The target was a Microbacterium protein containing an antitoxin Xre/MbcA/ParS-like toxin-binding domain, and the sequence used may be only part of the protein. The site was a short helical stretch with its flanking loops.

Target sequence: MSDDRVADADAVEIPADVAELLHQLYLPRGSRGWLLGHNAHLEGRRPIDCIKMGDVASVIEALNVEIQGGMA

Starting binder, an 82-residue minibinder: SKLSKEEIKEEIDKTLDEYIESGGEDEEAAERLYELMKRLLEIDPEEGKEAVAEAIEIMAFFPNGNGSLSEEIKEKFRRLIN

Modelled complex:
Amino acid sequence: MSDDRVADADAVEIPADVAELLHQLYLPRGSRGWLLGHNAHLEGRRPIDCIKMGDVASVIEALNVEIQGGMA
Amino acid sequence: SKLSKEEIKEEIDKTLDEYIESGGEDEEAAERLYELMKRLLEIDPEEGKEAVAEAIEIMAFFPNGNGSLSEEIKEKFRRLIN
Repeated sequence: MSDDRVADADAVEIPADVAELLHQLYLPRGSRGWLLGHNAHLEGRRPIDCIKMGDVASVIEALNVEIQGGMA
Repeated sequence: SKLSKEEIKEEIDKTLDEYIESGGEDEEAAERLYELMKRLLEIDPEEGKEAVAEAIEIMAFFPNGNGSLSEEIKEKFRRLIN
């Protein structure tokens, strides 16, 4: 299990700000699903790929949109 | 002949992980998950509803590469909790 995930994630560290927002929205499995899924706010890209490219700001914006929807 | 509630929950966790690891393409995992959800709802409706709701949320992160089949399975999950 951990070996497959590590190979898939390829040593990408999740920024603390992103992790904190994910914990507000999802259980651990949901957070993994969100990171590995495809996000319409990111134009269909995977949040994990955006982090790998250094575009953490877009990921945080996407998470803030999720949080604002839940607070409405 | 049936699994206990705790065994069903463990299998749900494992099967959800398999679905996520496949990028949402493991149709057998999704179908197994559906059957497990039915058993959990029978044993504990409150926990079953929570488990189904989480599965629906996670599946929404993975637009299925097999087209309408993924939507059929998602609709089956929605019917479990009306």

On the target, the helical stretch presented Arg29, Gly30, Arg32, Gly33, Trp34 and Leu36, while the loops supplied Tyr26, Gly37 and His38. The binder approached with helix 1 on the side of the arginines, and with helix 3 and the following loop across the glycines and aromatic rings. All structures and outcomes here were computed, with no affinity measurements behind them.

## Variant 1: helices 1 and 3

With D13S, L16Q, I20M and F61M, the modelled interface deteriorated sharply from the starting design. In helix 1, Asp13 had formed a salt bridge with target Arg29, and Leu16 and Ile20 had packed against the same arginine. In helix 3, Phe61 had lain against target Tyr26, Gly33 and Trp34. The variant had no reliable placement, and the loss of charge could not be separated from the altered packing.

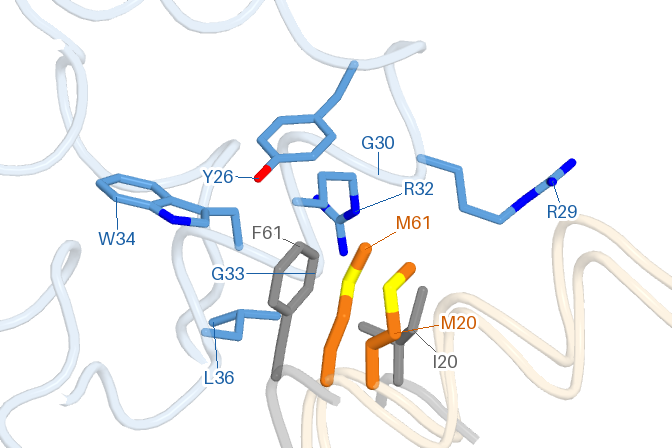
F61M and I20M near target Tyr26, Arg29, Gly33 and Trp34, with old side chains gray, new ones orange and target residues blue. Only one of the repeated predictions is pictured each time, with dashes for its possible hydrogen bonds; the description keeps to bonds found in a majority of the models.

## Variant 2: acidic and hydrophobic positions

D17Y, E21D, I58V and F61I together ranked worse, and no dependable pose emerged. Binder Asp17 had paired with target Arg29 and Arg32, and Glu21 with Arg32, while Ile58 in helix 3 had touched Arg29 and Gly30. The set removed a well-placed carboxylate, shortened another and trimmed two hydrophobic side chains, so several causes were plausible.

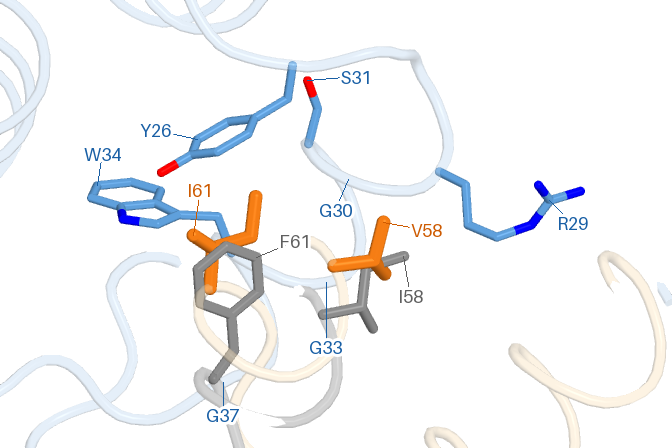
F61I and I58V, overlaid on the earlier pose, near target Tyr26, Arg29, Gly30 and Trp34.

## Variant 3: position 20

I20Y alone was predicted to impair binding. Binder Ile20 had nestled among target Arg29, Arg32, Gly33 and Leu36, where an aliphatic group could meet the leucine and the hydrocarbon stems of the arginines. Tyrosine left the binding mode uncertain, perhaps because its long, rigid ring did not fit that space.

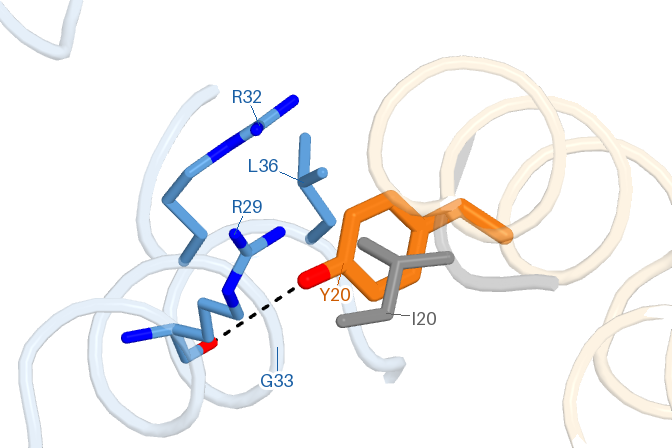
I20Y beside target Arg29, Arg32, Gly33 and Leu36.

## Variant 4: tyrosines for phenylalanines

The combination of D13E, F61Y, F62Y and K74F underperformed badly in silico, with no trustworthy complex. Phe62, in the binder loop after helix 3, had covered target Gly33, Leu36 and Gly37, whereas Lys74 in helix 4 had made no lasting contact. Adding hydroxyls to both interface rings may have crowded them or buried unpaired polar groups, though neither change was isolated.

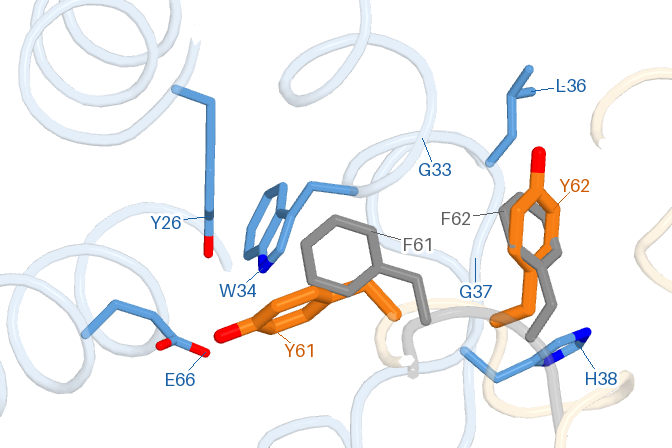
F61Y and F62Y, superimposed on the earlier pose, near target Tyr26, Trp34, Leu36 and His38.

## Variant 5: position 13

By itself, D13E was predicted to be tolerated, ranking about level with the starting design, which was retained. The longer Glu13 still packed against target Arg29 but no longer formed the salt bridge. That ion pair therefore seemed dispensable, and the trouble in variant 4 probably involved its other changes.

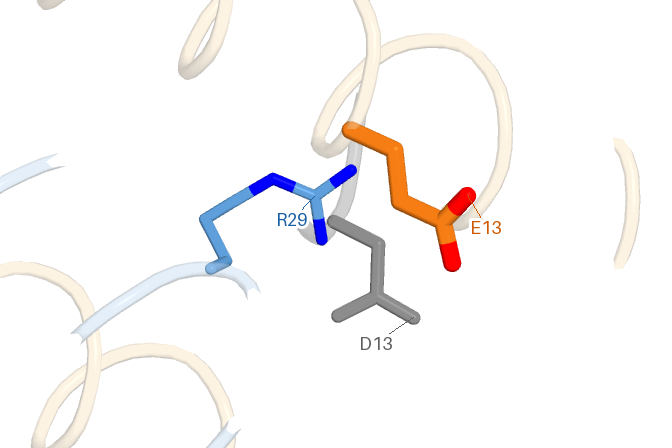
D13E next to target Arg29.

## Variant 6: along helix 3

E54V with I58Y was predicted to be severely damaging. Binder Glu54 had only grazed target Leu27, Arg29 and Gly30, while Ile58 had sat directly against the last two. The variant could not be placed with confidence. A tyrosine may have been too bulky so near the target backbone, although losing an acid near Arg29 could also have mattered.

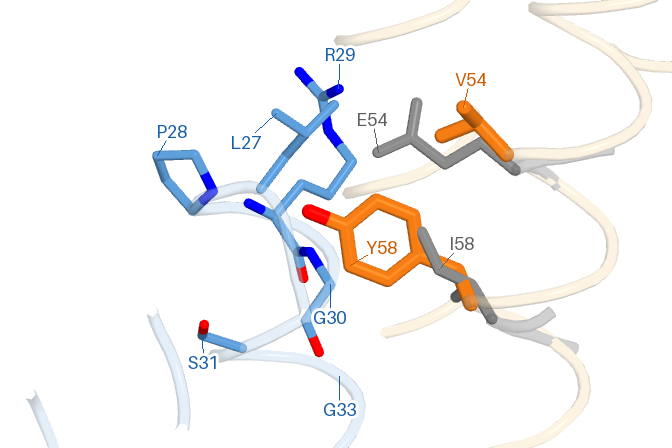
I58Y and E54V, laid over the earlier pose, near target Leu27, Arg29 and Gly30.

## Variant 7: glutamine at position 61

The single change F61Q ranked far worse and gave no settled pose. Besides packing against target Tyr26, Gly33 and Trp34, binder Phe61 had made a backbone-to-backbone hydrogen bond with target His38. Glycine leaves a bare patch on a helix that a flat ring can cover, and a flexible, polar glutamine was presumably a poor substitute.

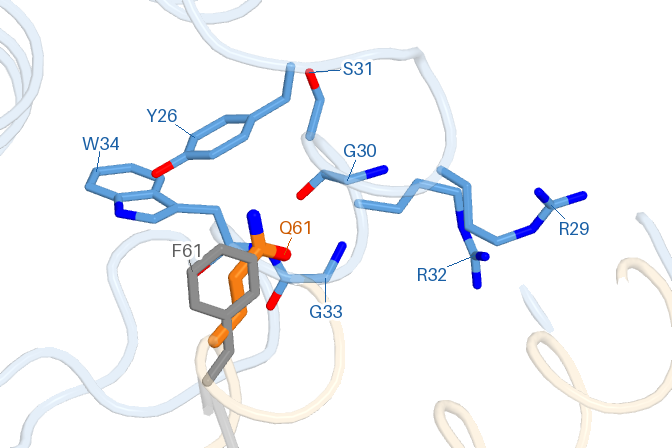
F61Q, overlaid on the earlier pose, near target Tyr26, Gly30, Gly33 and Trp34.

## Variant 8: position 60

A60S was predicted to improve binding, and this variant became the best design so far. Neither alanine nor serine at this position in helix 3 touched the target consistently, so the contacts did not explain the gain. An indirect effect on neighbouring binder Phe61 was conceivable but unproven.

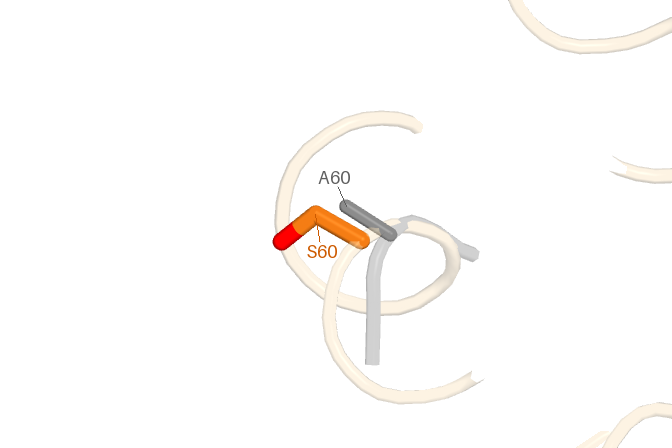
A60S, with no target residue close enough to be drawn.

## Variant 9: leucine at position 61

On the Ser60 background, F61L made the modelled interface deteriorate greatly. Binder Phe61 had by then been touching target Gly30 as well as Tyr26, Gly33 and Trp34, but leucine supported no convincing arrangement. Since leucine is also greasy, hydrophobicity alone appeared insufficient, and the ring's size and flatness probably mattered too.

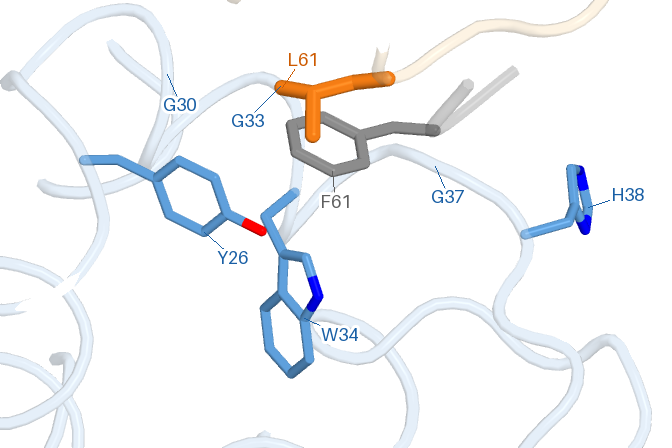
F61L among target Tyr26, Gly30, Gly33 and Trp34.

## Variant 10: threonines at 58 and 62

I12L, I58T, S60A and F62T ranked far below the best design so far, without a credible pose. Binder Ile12, in helix 1, and Ser60 had no persistent target contacts. The threonines put small, polar groups where Ile58 had covered target Arg29 and Gly30 and Phe62 had covered Leu36 and Gly37. Lost packing was a likely cause, but the set also undid A60S.

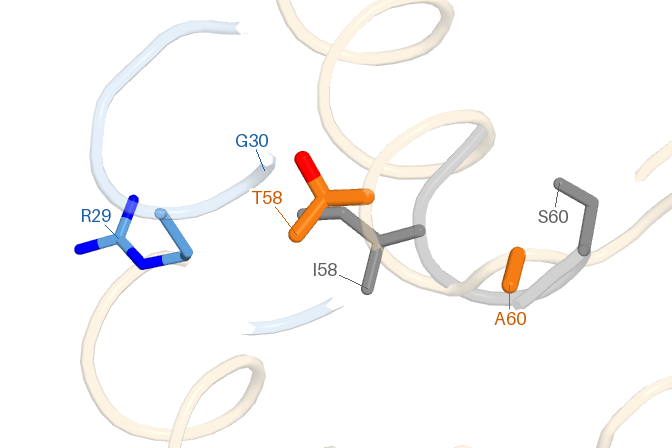
I58T and S60A, superimposed on the earlier pose, with target Arg29 and Gly30.

## Variant 11: positions 21 and 57

E21D together with E57Q outperformed the best design so far by a wide margin in silico, and both were carried forward. Binder Asp21 kept the salt bridge to target Arg32, Gln57 in helix 3 packed on target Tyr26 as the glutamate had, and binder Asp17 gained packing against Arg29. A shorter acid may have held its arginine more snugly, or a neutral amide may have been easier to bury against tyrosine. The credit could not be divided.

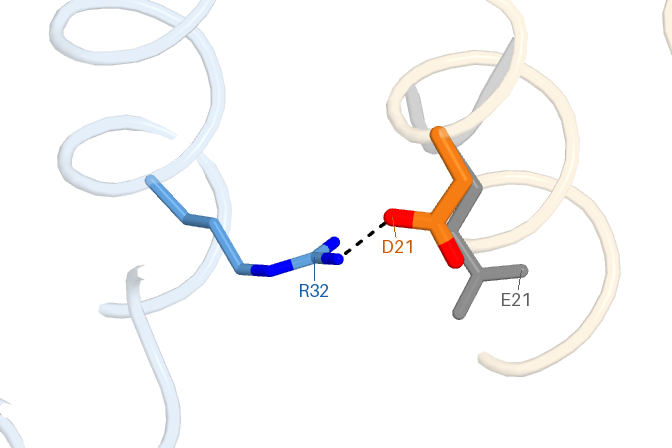
E21D beside target Arg32.

## Variant 12: positions 58 and 62

The modelled interface deteriorated with I58V and F62M. Binder Val58 kept target Arg29 but lost Gly30, and Met62 kept Leu36 while exchanging Gly37 for Gly33. Elsewhere, binder Ile20 gained packing on target Arg32, and Glu54 packed on Arg29 and hydrogen-bonded to its backbone. However, Asp17 stopped packing on Arg29 and Phe61 lost its backbone bond to target His38, suggesting that the binder had shifted.

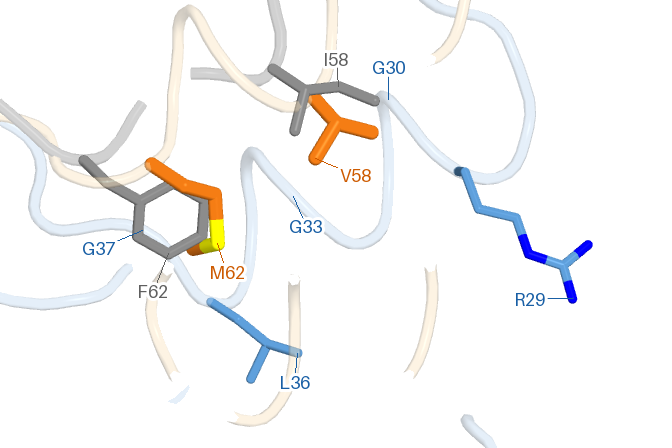
F62M and I58V near target Arg29, Gly30, Gly33, Leu36 and Gly37.

## Variant 13: three acids and the loop

D13S, D21E, E54L and F62L were predicted to impair binding heavily, leaving the pose unresolved. Binder Asp13 had engaged target Arg29 through packing, a salt bridge and a backbone hydrogen bond, and Glu54 had rested on target Leu27. The set removed both acids, reversed E21D and took away the ring covering target Leu36 and Gly37. No single change could be blamed.

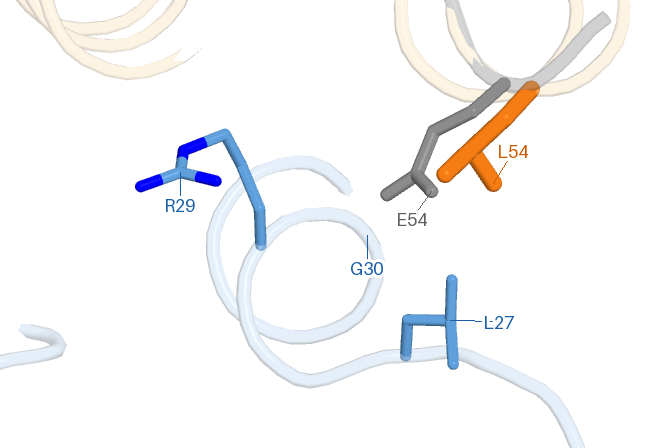
E54L, laid over the earlier pose, near target Leu27, Arg29 and Gly30.

## Variant 14: position 58

Tested alone, I58V ranked worse. It reproduced the rearrangement of variant 12, including the lost contact with target Gly30 and the broken backbone bond between binder Phe61 and target His38. Removing a single carbon was thus enough to cause that shift without F62M. Isoleucine probably acted as a spacer that seated helix 3 against the target.

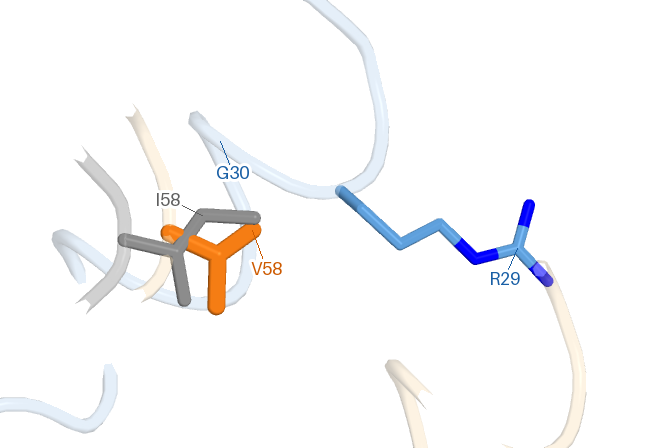
I58V beside target Arg29 and Gly30.

## Variant 15: four interface positions

D13Q, D21W, E54Y and F61T underperformed markedly in silico, and the binder found no well-defined position. The changes removed the salt bridges from binder Asp13 and Asp21 to the target arginines, put a bulky ring where Glu54 had met target Leu27, and replaced Phe61 with a small polar residue. Given variants 7 and 9, that last change might have sufficed.

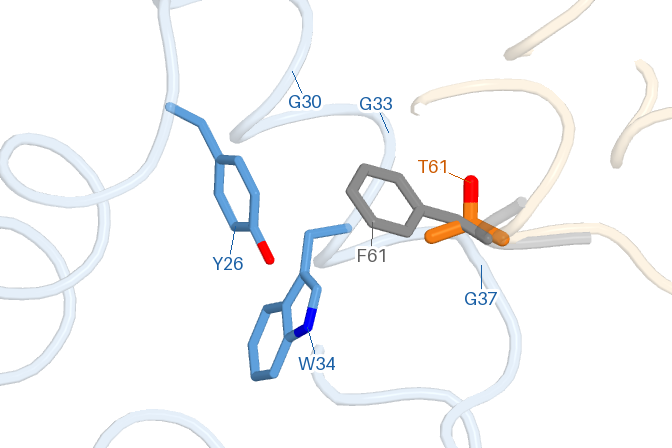
F61T, overlaid on the earlier pose, near target Tyr26, Gly30, Gly33 and Trp34.

## Variant 16: helices 2, 3 and 4

M37T, A53E, M59F and K74I were predicted to be advantageous as a group, and all were kept. None of these binder positions, 37 in helix 2, 53 and 59 in helix 3, and 74 in helix 4, made steady target contact before or after. Yet binder Glu54 gained a salt bridge to target Arg29 and Ile20 gained packing on Arg32, while Asp17 stopped packing on Arg29 and Ile58 lost Gly30. The bond to target His38 survived, unlike with Val58. Repacking within the binder may have adjusted its face, but no change was isolated.

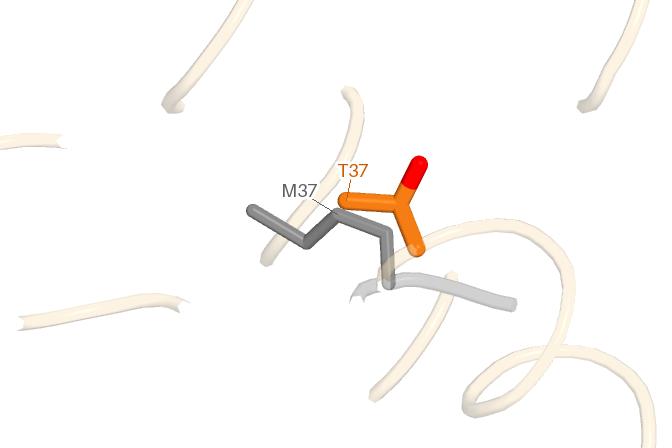
M37T in the binder, with no target residue near enough to appear.

## Variant 17: position 21

D21Y was predicted to be damaging. Binder Tyr21 packed against target Leu36 but gave up the salt bridge to Arg32, and binder Ile20 also lost contact with that arginine. The new hydrophobic contact apparently did not repay the loss of charge pairing.

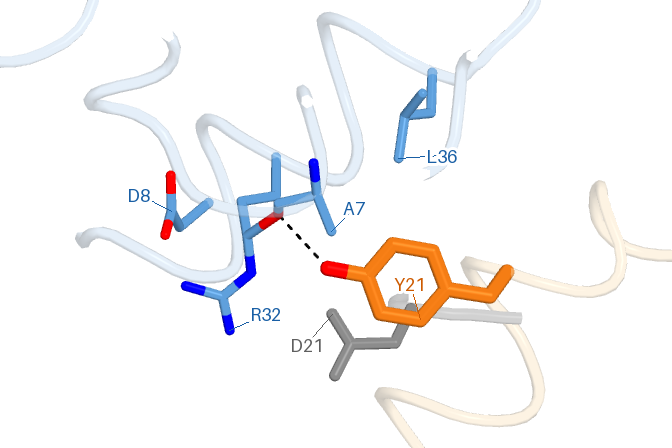
D21Y near target Arg32 and Leu36.

## The final design and what the target wanted

The best design overall was variant 16, which carried E21D, M37T, A53E, E57Q, M59F, A60S and K74I. It ranked far better than the start and had a confidently predicted interface.

Final sequence: SKLSKEEIKEEIDKTLDEYIDSGGEDEEAAERLYELTKRLLEIDPEEGKEAVEEAIQIFSFFPNGNGSLSEEIIEKFRRLIN

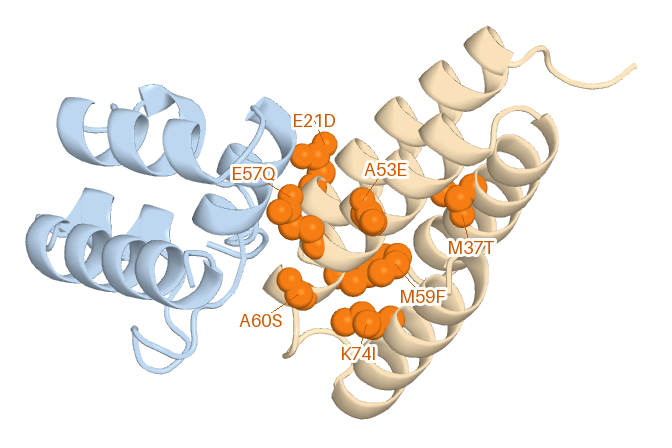
The final complex, with the target pale blue, the binder pale orange and side chains that differ from the start as orange spheres.

The predictions favored a binder with hydrophobic side chains over the target's glycines and acids beside its arginines. Binder Phe61 was the clearest requirement, covering target Tyr26, Gly30, Gly33 and Trp34 while its backbone bonded to His38. Every variant that replaced it ranked worse. Isoleucine was preferred to valine at binder position 58 and to tyrosine at 20. Binder Leu16 against target Arg29 and Phe62 against Leu36 and Gly37 completed the packing, although neither was tested alone.

On the charged side, binder Asp13, Asp17 and Glu54 paired with target Arg29, and Asp17 and Asp21 with Arg32. Position 13 accepted either acid, while Asp21 was favored in combination with a neutral Gln57 against target Tyr26. Changes away from the contact surface also helped, for less certain reasons. The predictions argued against shrinking the side chains at binder positions 58 and 61, putting a bulky ring at 20, or trading the acid at 21 for hydrophobic contact.